Editing a nanobody against a Bacteroidota monooxygenase

The target is an antibiotic biosynthesis monooxygenase from Bacteroidota.

Target sequence: MMRKIKIAKTGLAFPILILTVQTLVSCTKPAVQMESHQKVRLAKLIIDSTQLETYQAMLKEEIEASMRLEPGVMTLYAVAEKDNPAHITILEIYASEDAYKIHLQTPHFIKYKTGTKDMVKSLELVETIPLIPDMKIK

Starting nanobody, numbered sequentially like the target: DVQLQASGGGSVQAGGSLRLSCVASQNISDFYAMGWYRQVPGSQRERVALITDVGTFYAGSVEGRFTISRDNAKNSIYLQMNNLKPEDSAVYYCRAMDYDDYWGQGTQVTVSS

Computed backbone of the complex, before any changes:
Amino acid sequence: MMRKIKIAKTGLAFPILILTVQTLVSCTKPAVQMESHQKVRLAKLIIDSTQLETYQAMLKEEIEASMRLEPGVMTLYAVAEKDNPAHITILEIYASEDAYKIHLQTPHFIKYKTGTKDMVKSLELVETIPLIPDMKIK
Amino acid sequence: DVQLQASGGGSVQAGGSLRLSCVASQNISDFYAMGWYRQVPGSQRERVALITDVGTFYAGSVEGRFTISRDNAKNSIYLQMNNLKPEDSAVYYCRAMDYDDYWGQGTQVTVSS
């Protein structure tokens, strides 16, 4: 049923009724700000220490490309343990599960994944729940 | 696409043993980690054991009783479960990880007092 079509097709000037309908239609809002559909996880890696410098360069290239090119990648925040720098944790935030699936198919991610295959000795993926909804990385 | 088939569950009395198996459809050397998780209805899945190229890791509640192992030639991982307790009753799932992750269908373990 085309309510909008009925109003417009008569060619008659019903500005007061159109005004009322337009006001009601404009009240529809996306209601997702209070509910997070983001995918948030920790990637915990152990890197071959003899290849750590090369790995970090490849990770830097991948993260910079992801943040620049993918609006669905909210952050990829990588840290190494100060006293054990081959142990790396990445906080990953994607706008949605779909944004995550798109990320896995990008040329820059595939280059990183294939190029670092023999450098990564362990990878654990930890799914997480944000403790503070709408928390942002400044 | 990766398929993981878990088996070896069943019913056993407390103090008994079971051995779970998980067969992957591809070379398990392609994963950075594989492991066993368990779930009681109404709860989140919890990690039981993990095996990587740098070692094995266990939940504190199963350490000393459970042993994870892998056999690359058979594309399989195993969980040897000894001295089973009623609180070990759950559906057990195998998992494999390579930036994406993959889950098996699960196998039921029931430990009666």

Every structure and binding outcome here is computed rather than measured.

1. The binder's D100, in CDR3, hydrogen-bonds to target Y100, forms a salt bridge with K101 and rests against L104. Would D100→P bind more weakly than the starting template, or more strongly? Far more weakly, the prediction says. No reliable pose emerges, perhaps because proline removes the polar contacts and constrains the loop's backbone.

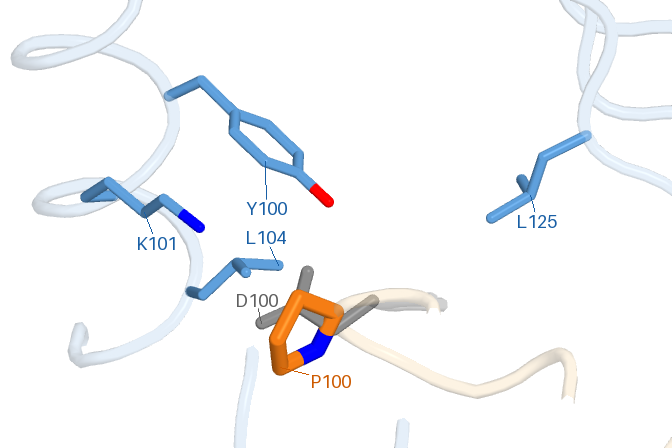
D100→P with target Y100, K101, L104 and L125, showing the old side chain in gray, the new in orange and target residues in blue. The close-ups each come from a single predicted structure, whose polar contacts are dashed; the description keeps to bonds found in a majority of the models.

2. In CDR1, A33 only grazes target L123. Would A33→G hurt the binder's grip? No, it is predicted to improve it, and this mutant becomes the template. Glycine also grazes L123, while binder Y99 gains contact with target L45. A smaller, more flexible residue may let the neighboring loops settle better.

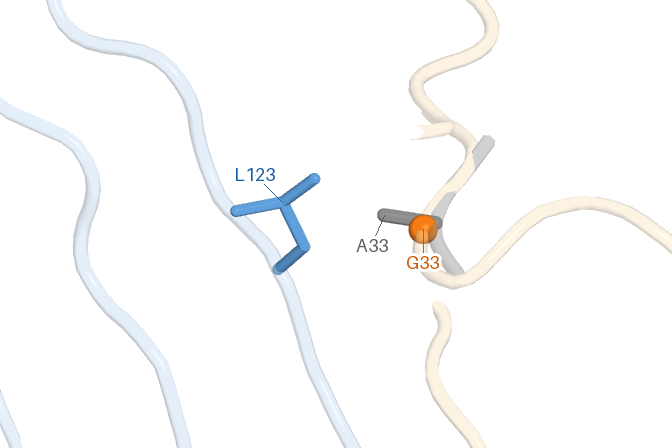
A33→G beside target L123.

3. The binder's S29, also in CDR1, makes no lasting target contact. Is it true, as a colleague might suppose, that S29→R binds more poorly? Yes, predicted binding is weaker. Arginine finds no steady partner either, so the contacts leave the loss unexplained.

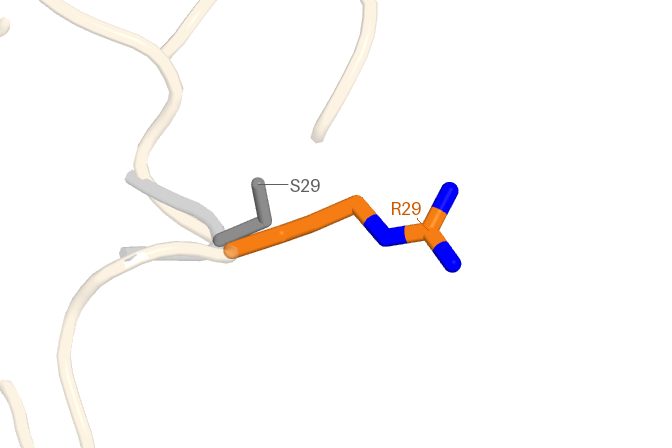
S29→R, with no target residue near enough to draw.

4. The template's G33 lightly brushes target L123. What is the likely effect of G33→N? A large loss in predicted binding. The mutant cannot be placed with confidence. With glycine ahead of alanine and asparagine far behind, this position seems to have little room.

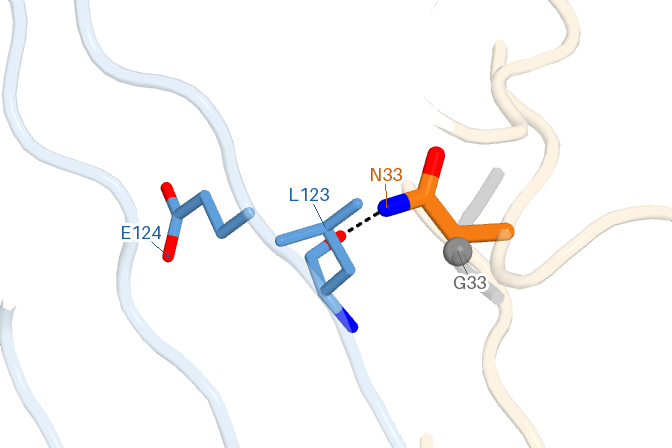
G33→N with target L123 and E124.

5. In this template, CDR1's D30 just reaches target K117. Does D30→E still hold on as well? Yes, about as well in the model, and the template keeps aspartate. Glutamate makes no steady contact, suggesting that the glancing touch contributes little here.

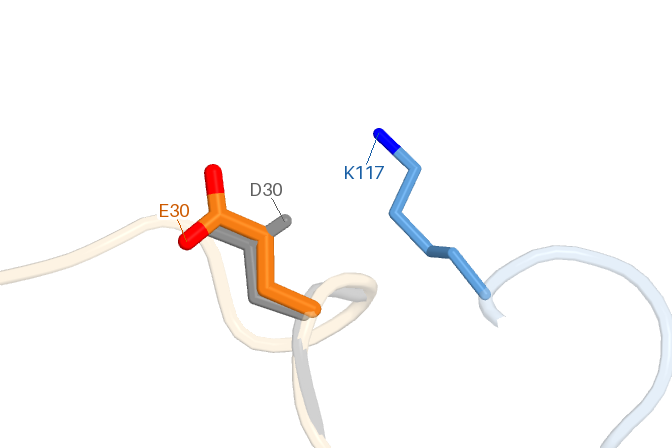
D30→E near target K117.

6. The binder's D100 now just leans on target L104. Does binding rise after D100→I? No, it is predicted to fall sharply, with no dependable pose. Hydrophobicity alone seems insufficient beside that leucine, and isoleucine, branched close to the backbone, may restrict the loop.

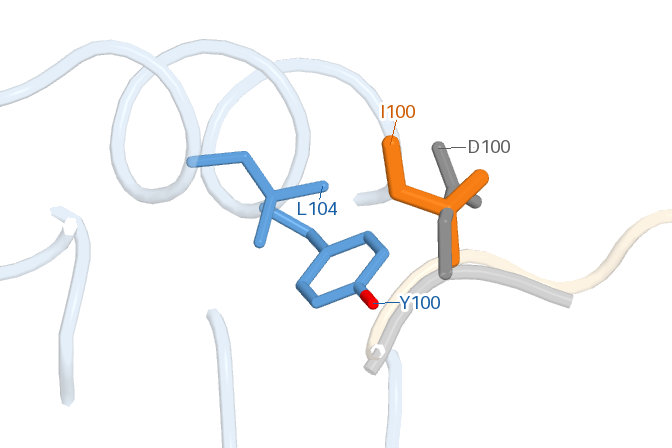
D100→I with target Y100 and L104.

7. Take the same binder D100, still against target L104. Would D100→Y bind more weakly than the template, or more strongly? More strongly, by prediction, and the edit is carried forward. The tyrosine hydrogen-bonds to the backbone of target L104 and lies against L104, F109 and K113. Its ring and hydroxyl probably suit this helical surface in a way that proline and isoleucine cannot.

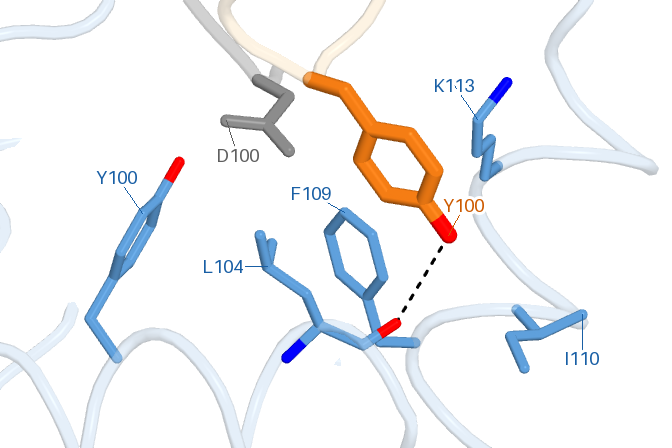
D100→Y with target Y100, L104, F109, I110 and K113.

8. Next door in CDR3, Y99 nestles among target L45, F109, Y112, K113 and V120, hydrogen-bonding to Y112 and T116. Would Y99→I hurt the grip? Yes, it is expected to weaken it greatly. No convincing complex forms, probably because isoleucine cannot fill a pocket suited to an aromatic ring.

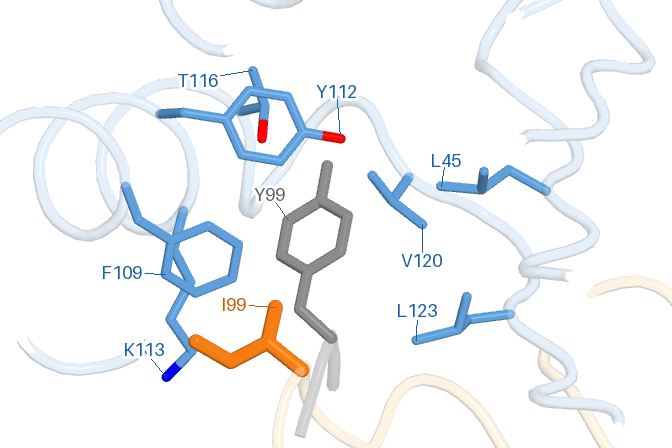
Y99→I with target L45, F109, Y112, K113, T116, V120 and L123.

9. CDR3's D101 forms a salt bridge with target R41 and contacts L125, but sits near the like-charged E127. Would a colleague be justified in expecting D101→T to bind more poorly? Yes, predicted binding is much poorer. Threonine only skims L125, although binder D30 gains a salt bridge to target K117 and binder Y99 a backbone hydrogen bond to R41. Aspartate's charge pairing and packing apparently outweigh any repulsion.

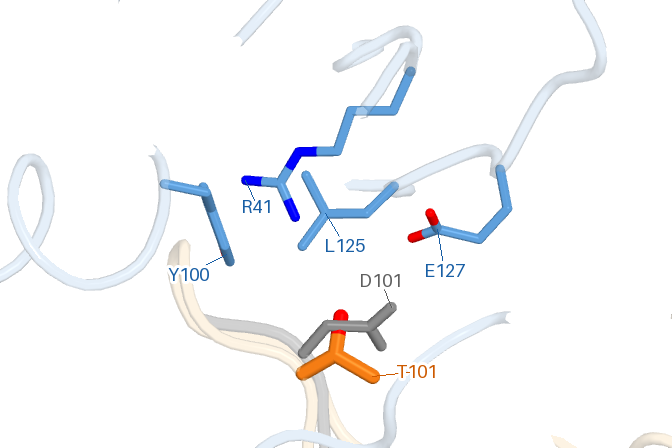
D101→T with target R41, Y100, L125 and E127.

10. CDR1's Y32 hydrogen-bonds to the backbone of target K117, contacts V120 and L123, and pairs backbone to backbone with L123. Binder M34 has no steady target contact. What should we expect from Y32→L + M34→L? A gain in predicted binding, and both edits enter the template. L32 keeps the backbone pairing and fits against K117, V120 and L123, while L34 stays off the target. Binder D30 and Y99 gain contacts with K117, though Y99 loses its hydrogen bond to target Y112. Leucine may suit this largely nonpolar patch, but neither edit can be credited alone.

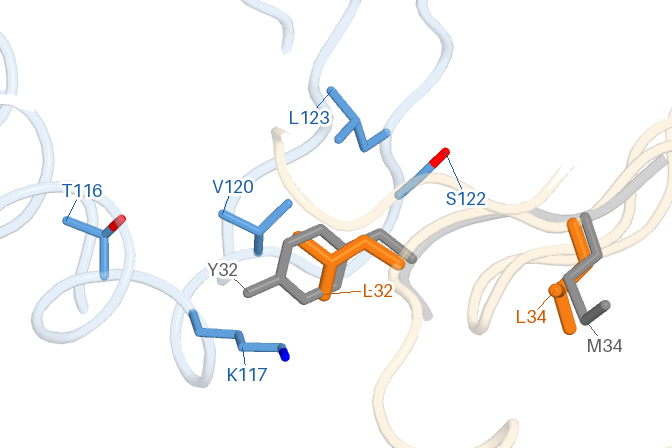
Y32→L + M34→L with target T116, K117, V120, S122 and L123.

11. In CDR2, D53 lies against target K121, and their backbones share a hydrogen bond. Does D53→E hold on as well as before? Yes, modelled binding is comparable, and the template is unchanged. Glutamate keeps the same contacts, presumably because they depend little on side-chain length.

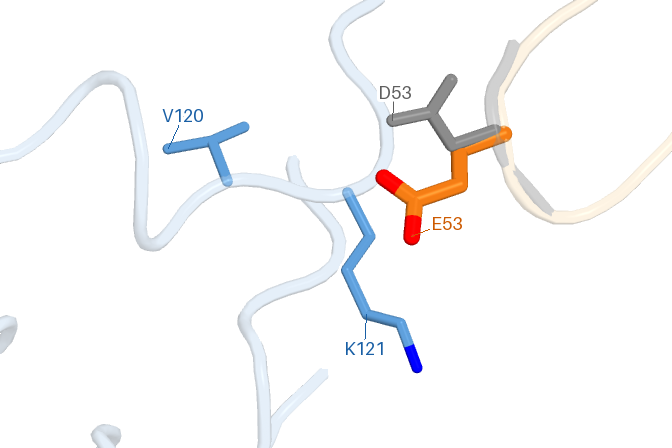
D53→E with target V120 and K121.

12. CDR3's M97 stretches across target E124 and L125. Does M97→S raise binding? No, computed binding drops steeply. Serine scarcely reaches target L123 and L125. Binder Y99 gains hydrogen bonds, but it and L32 slip off target K117, and binder Y100 loses its bond to target L104. Methionine's bulk may both cover the target's strand and position the loop.

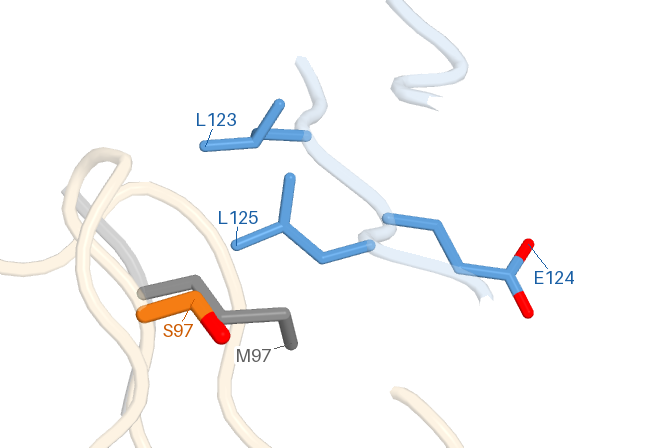
M97→S with target L123, E124 and L125.

13. CDR2's L50 rests on target E124. Would L50→I bind more weakly or more strongly? More weakly, according to the prediction. Isoleucine still meets E124, but binder L32 loses target K117, and binder D53 loses its backbone bond to target K121. Moving the side chain's branch may nudge the loops out of place.

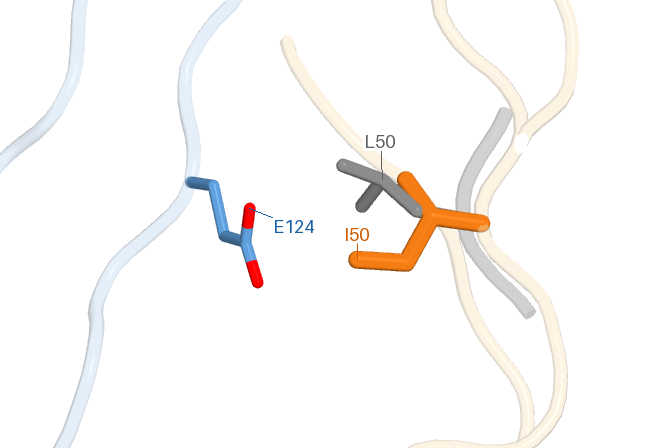
L50→I beside target E124.

14. At the base of CDR3, R95 lies against target L125, hydrogen-bonds to its backbone and forms a salt bridge with E127. Would R95→I hurt the grip? Yes, severely, in the model. No trustworthy pose is found, plausibly because isoleucine lacks arginine's reach, charge and hydrogen-bonding groups.

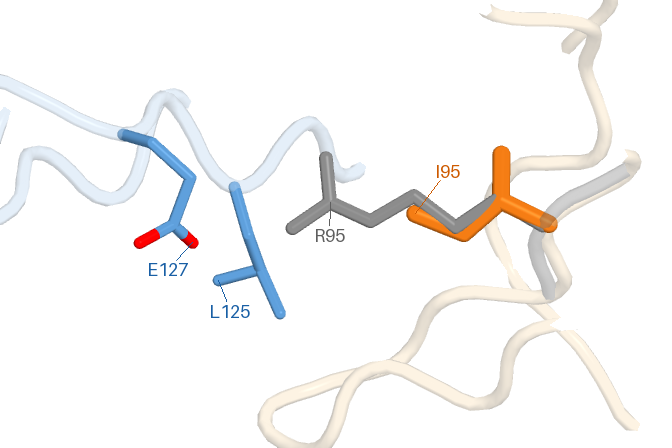
R95→I with target L125 and E127.

15. Binder L50 touches target E124, while binder Y99 contacts target Y112, K113 and K117 and hydrogen-bonds to T116. Is it true that L50→R + Y99→V binds more poorly? Yes, far more poorly by prediction, and its placement is uncertain. Losing the ring is a plausible cause, given Y99→I, but the effects of these edits cannot be separated.

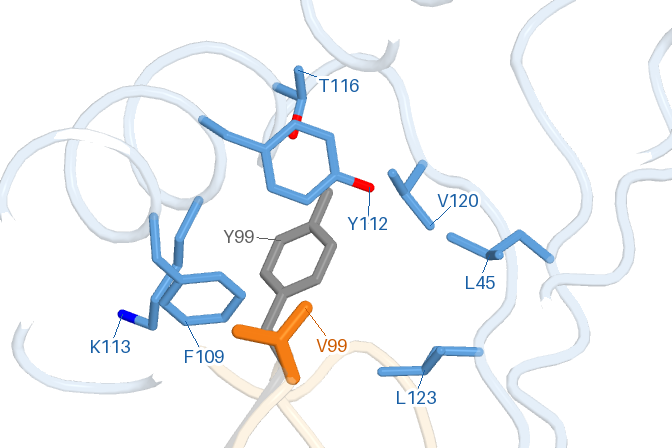
Y99→V with target L45, F109, Y112, K113, T116, V120 and L123.

16. CDR2's T52 touches target S122 and hydrogen-bonds to it. What is T52→F likely to do? It causes a large predicted loss. Phenylalanine contacts S122 and E124 without that hydrogen bond. Binder Y99 gains contacts, but binder L32, Q44 and R47 lose their packing against target K117, I129 and E124, respectively. The ring is probably too bulky for this polar spot.

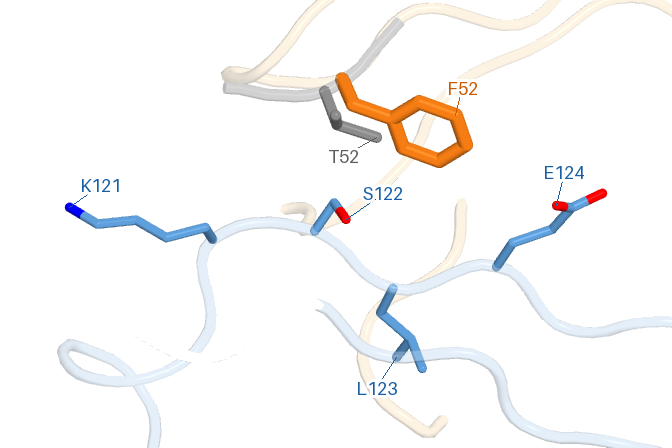
T52→F with target K121, S122, L123 and E124.

17. Binder Y99 still sits against target Y112, K113 and K117, bonded to T116. Does Y99→W hold on as well as before? Yes, it is predicted to hold even better, and it becomes the template. Tryptophan settles among target A43, L45, F109, Y112, L123 and L125, and its backbone hydrogen-bonds to target R41 and Y100. Binder D30 trades a backbone hydrogen bond for a salt bridge with target K117, and binder D98 presses against target K113, while binder L32 and Q44 shed some packing. The larger ring probably fills the hydrophobic space between helix and strands more completely.

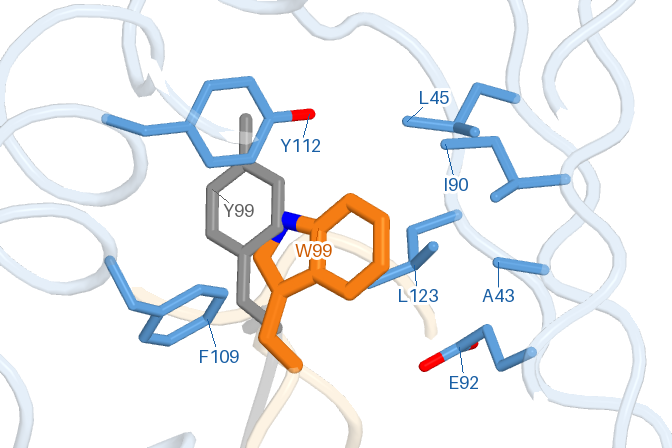
Y99→W with target A43, L45, I90, E92, F109, Y112 and L123.

18. CDR3's D98 touches target K113 and forms a salt bridge with it, while W99 occupies that pocket. Does binding rise after D98→N + W99→Y? No, predicted binding falls a long way. Asparagine merely grazes target L123, and tyrosine contacts target Y112, K113 and T116. Binder Q44 and R95 gain contacts, but D30, T52 and D53 lose some. Giving up tryptophan probably explains part of the fall, and losing the charge may add to it.

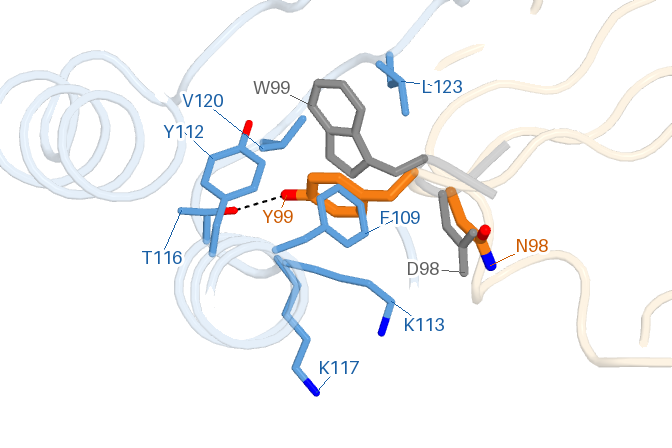
D98→N + W99→Y with target F109, Y112, K113, T116, K117, V120 and L123.

The best design is mutant 17, carrying Y32→L + A33→G + M34→L + Y99→W + D100→Y. Its interface is modelled with confidence, and its predicted binding is far better than that of the start.

Final sequence: DVQLQASGGGSVQAGGSLRLSCVASQNISDFLGLGWYRQVPGSQRERVALITDVGTFYAGSVEGRFTISRDNAKNSIYLQMNNLKPEDSAVYYCRAMDWYDYWGQGTQVTVSS

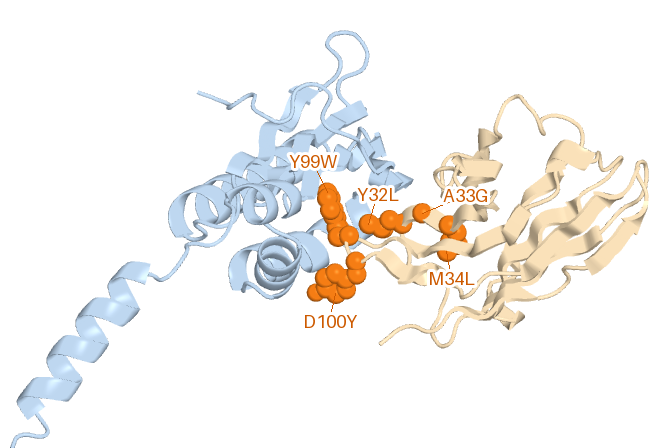
The final complex, with the target pale blue, the binder pale orange and side chains that differ from the start as orange spheres.

The predictions favor a binder anchored by CDR3 aromatics: tryptophan at 99 for the pocket around target L45, F109 and L123, and tyrosine at 100 against target L104 and K113. Around them, they favor the binder's long R95 and M97 along target L125, aspartate at 101 and probably aspartate at 98, facing target K113.

Along the target's K121 to E124 stretch, they favor glycine at binder position 33, leucine at 50 and a small hydrogen-bonding threonine at 52. Leucines at 32 and 34 are supported only as a pair, and either acidic residue serves at 30 and 53. The predictions argue against small branched residues at 99, proline or isoleucine at 100, bulk at 33 or 52, arginine at 29, serine at 97 and removing the charge at 95 or 101.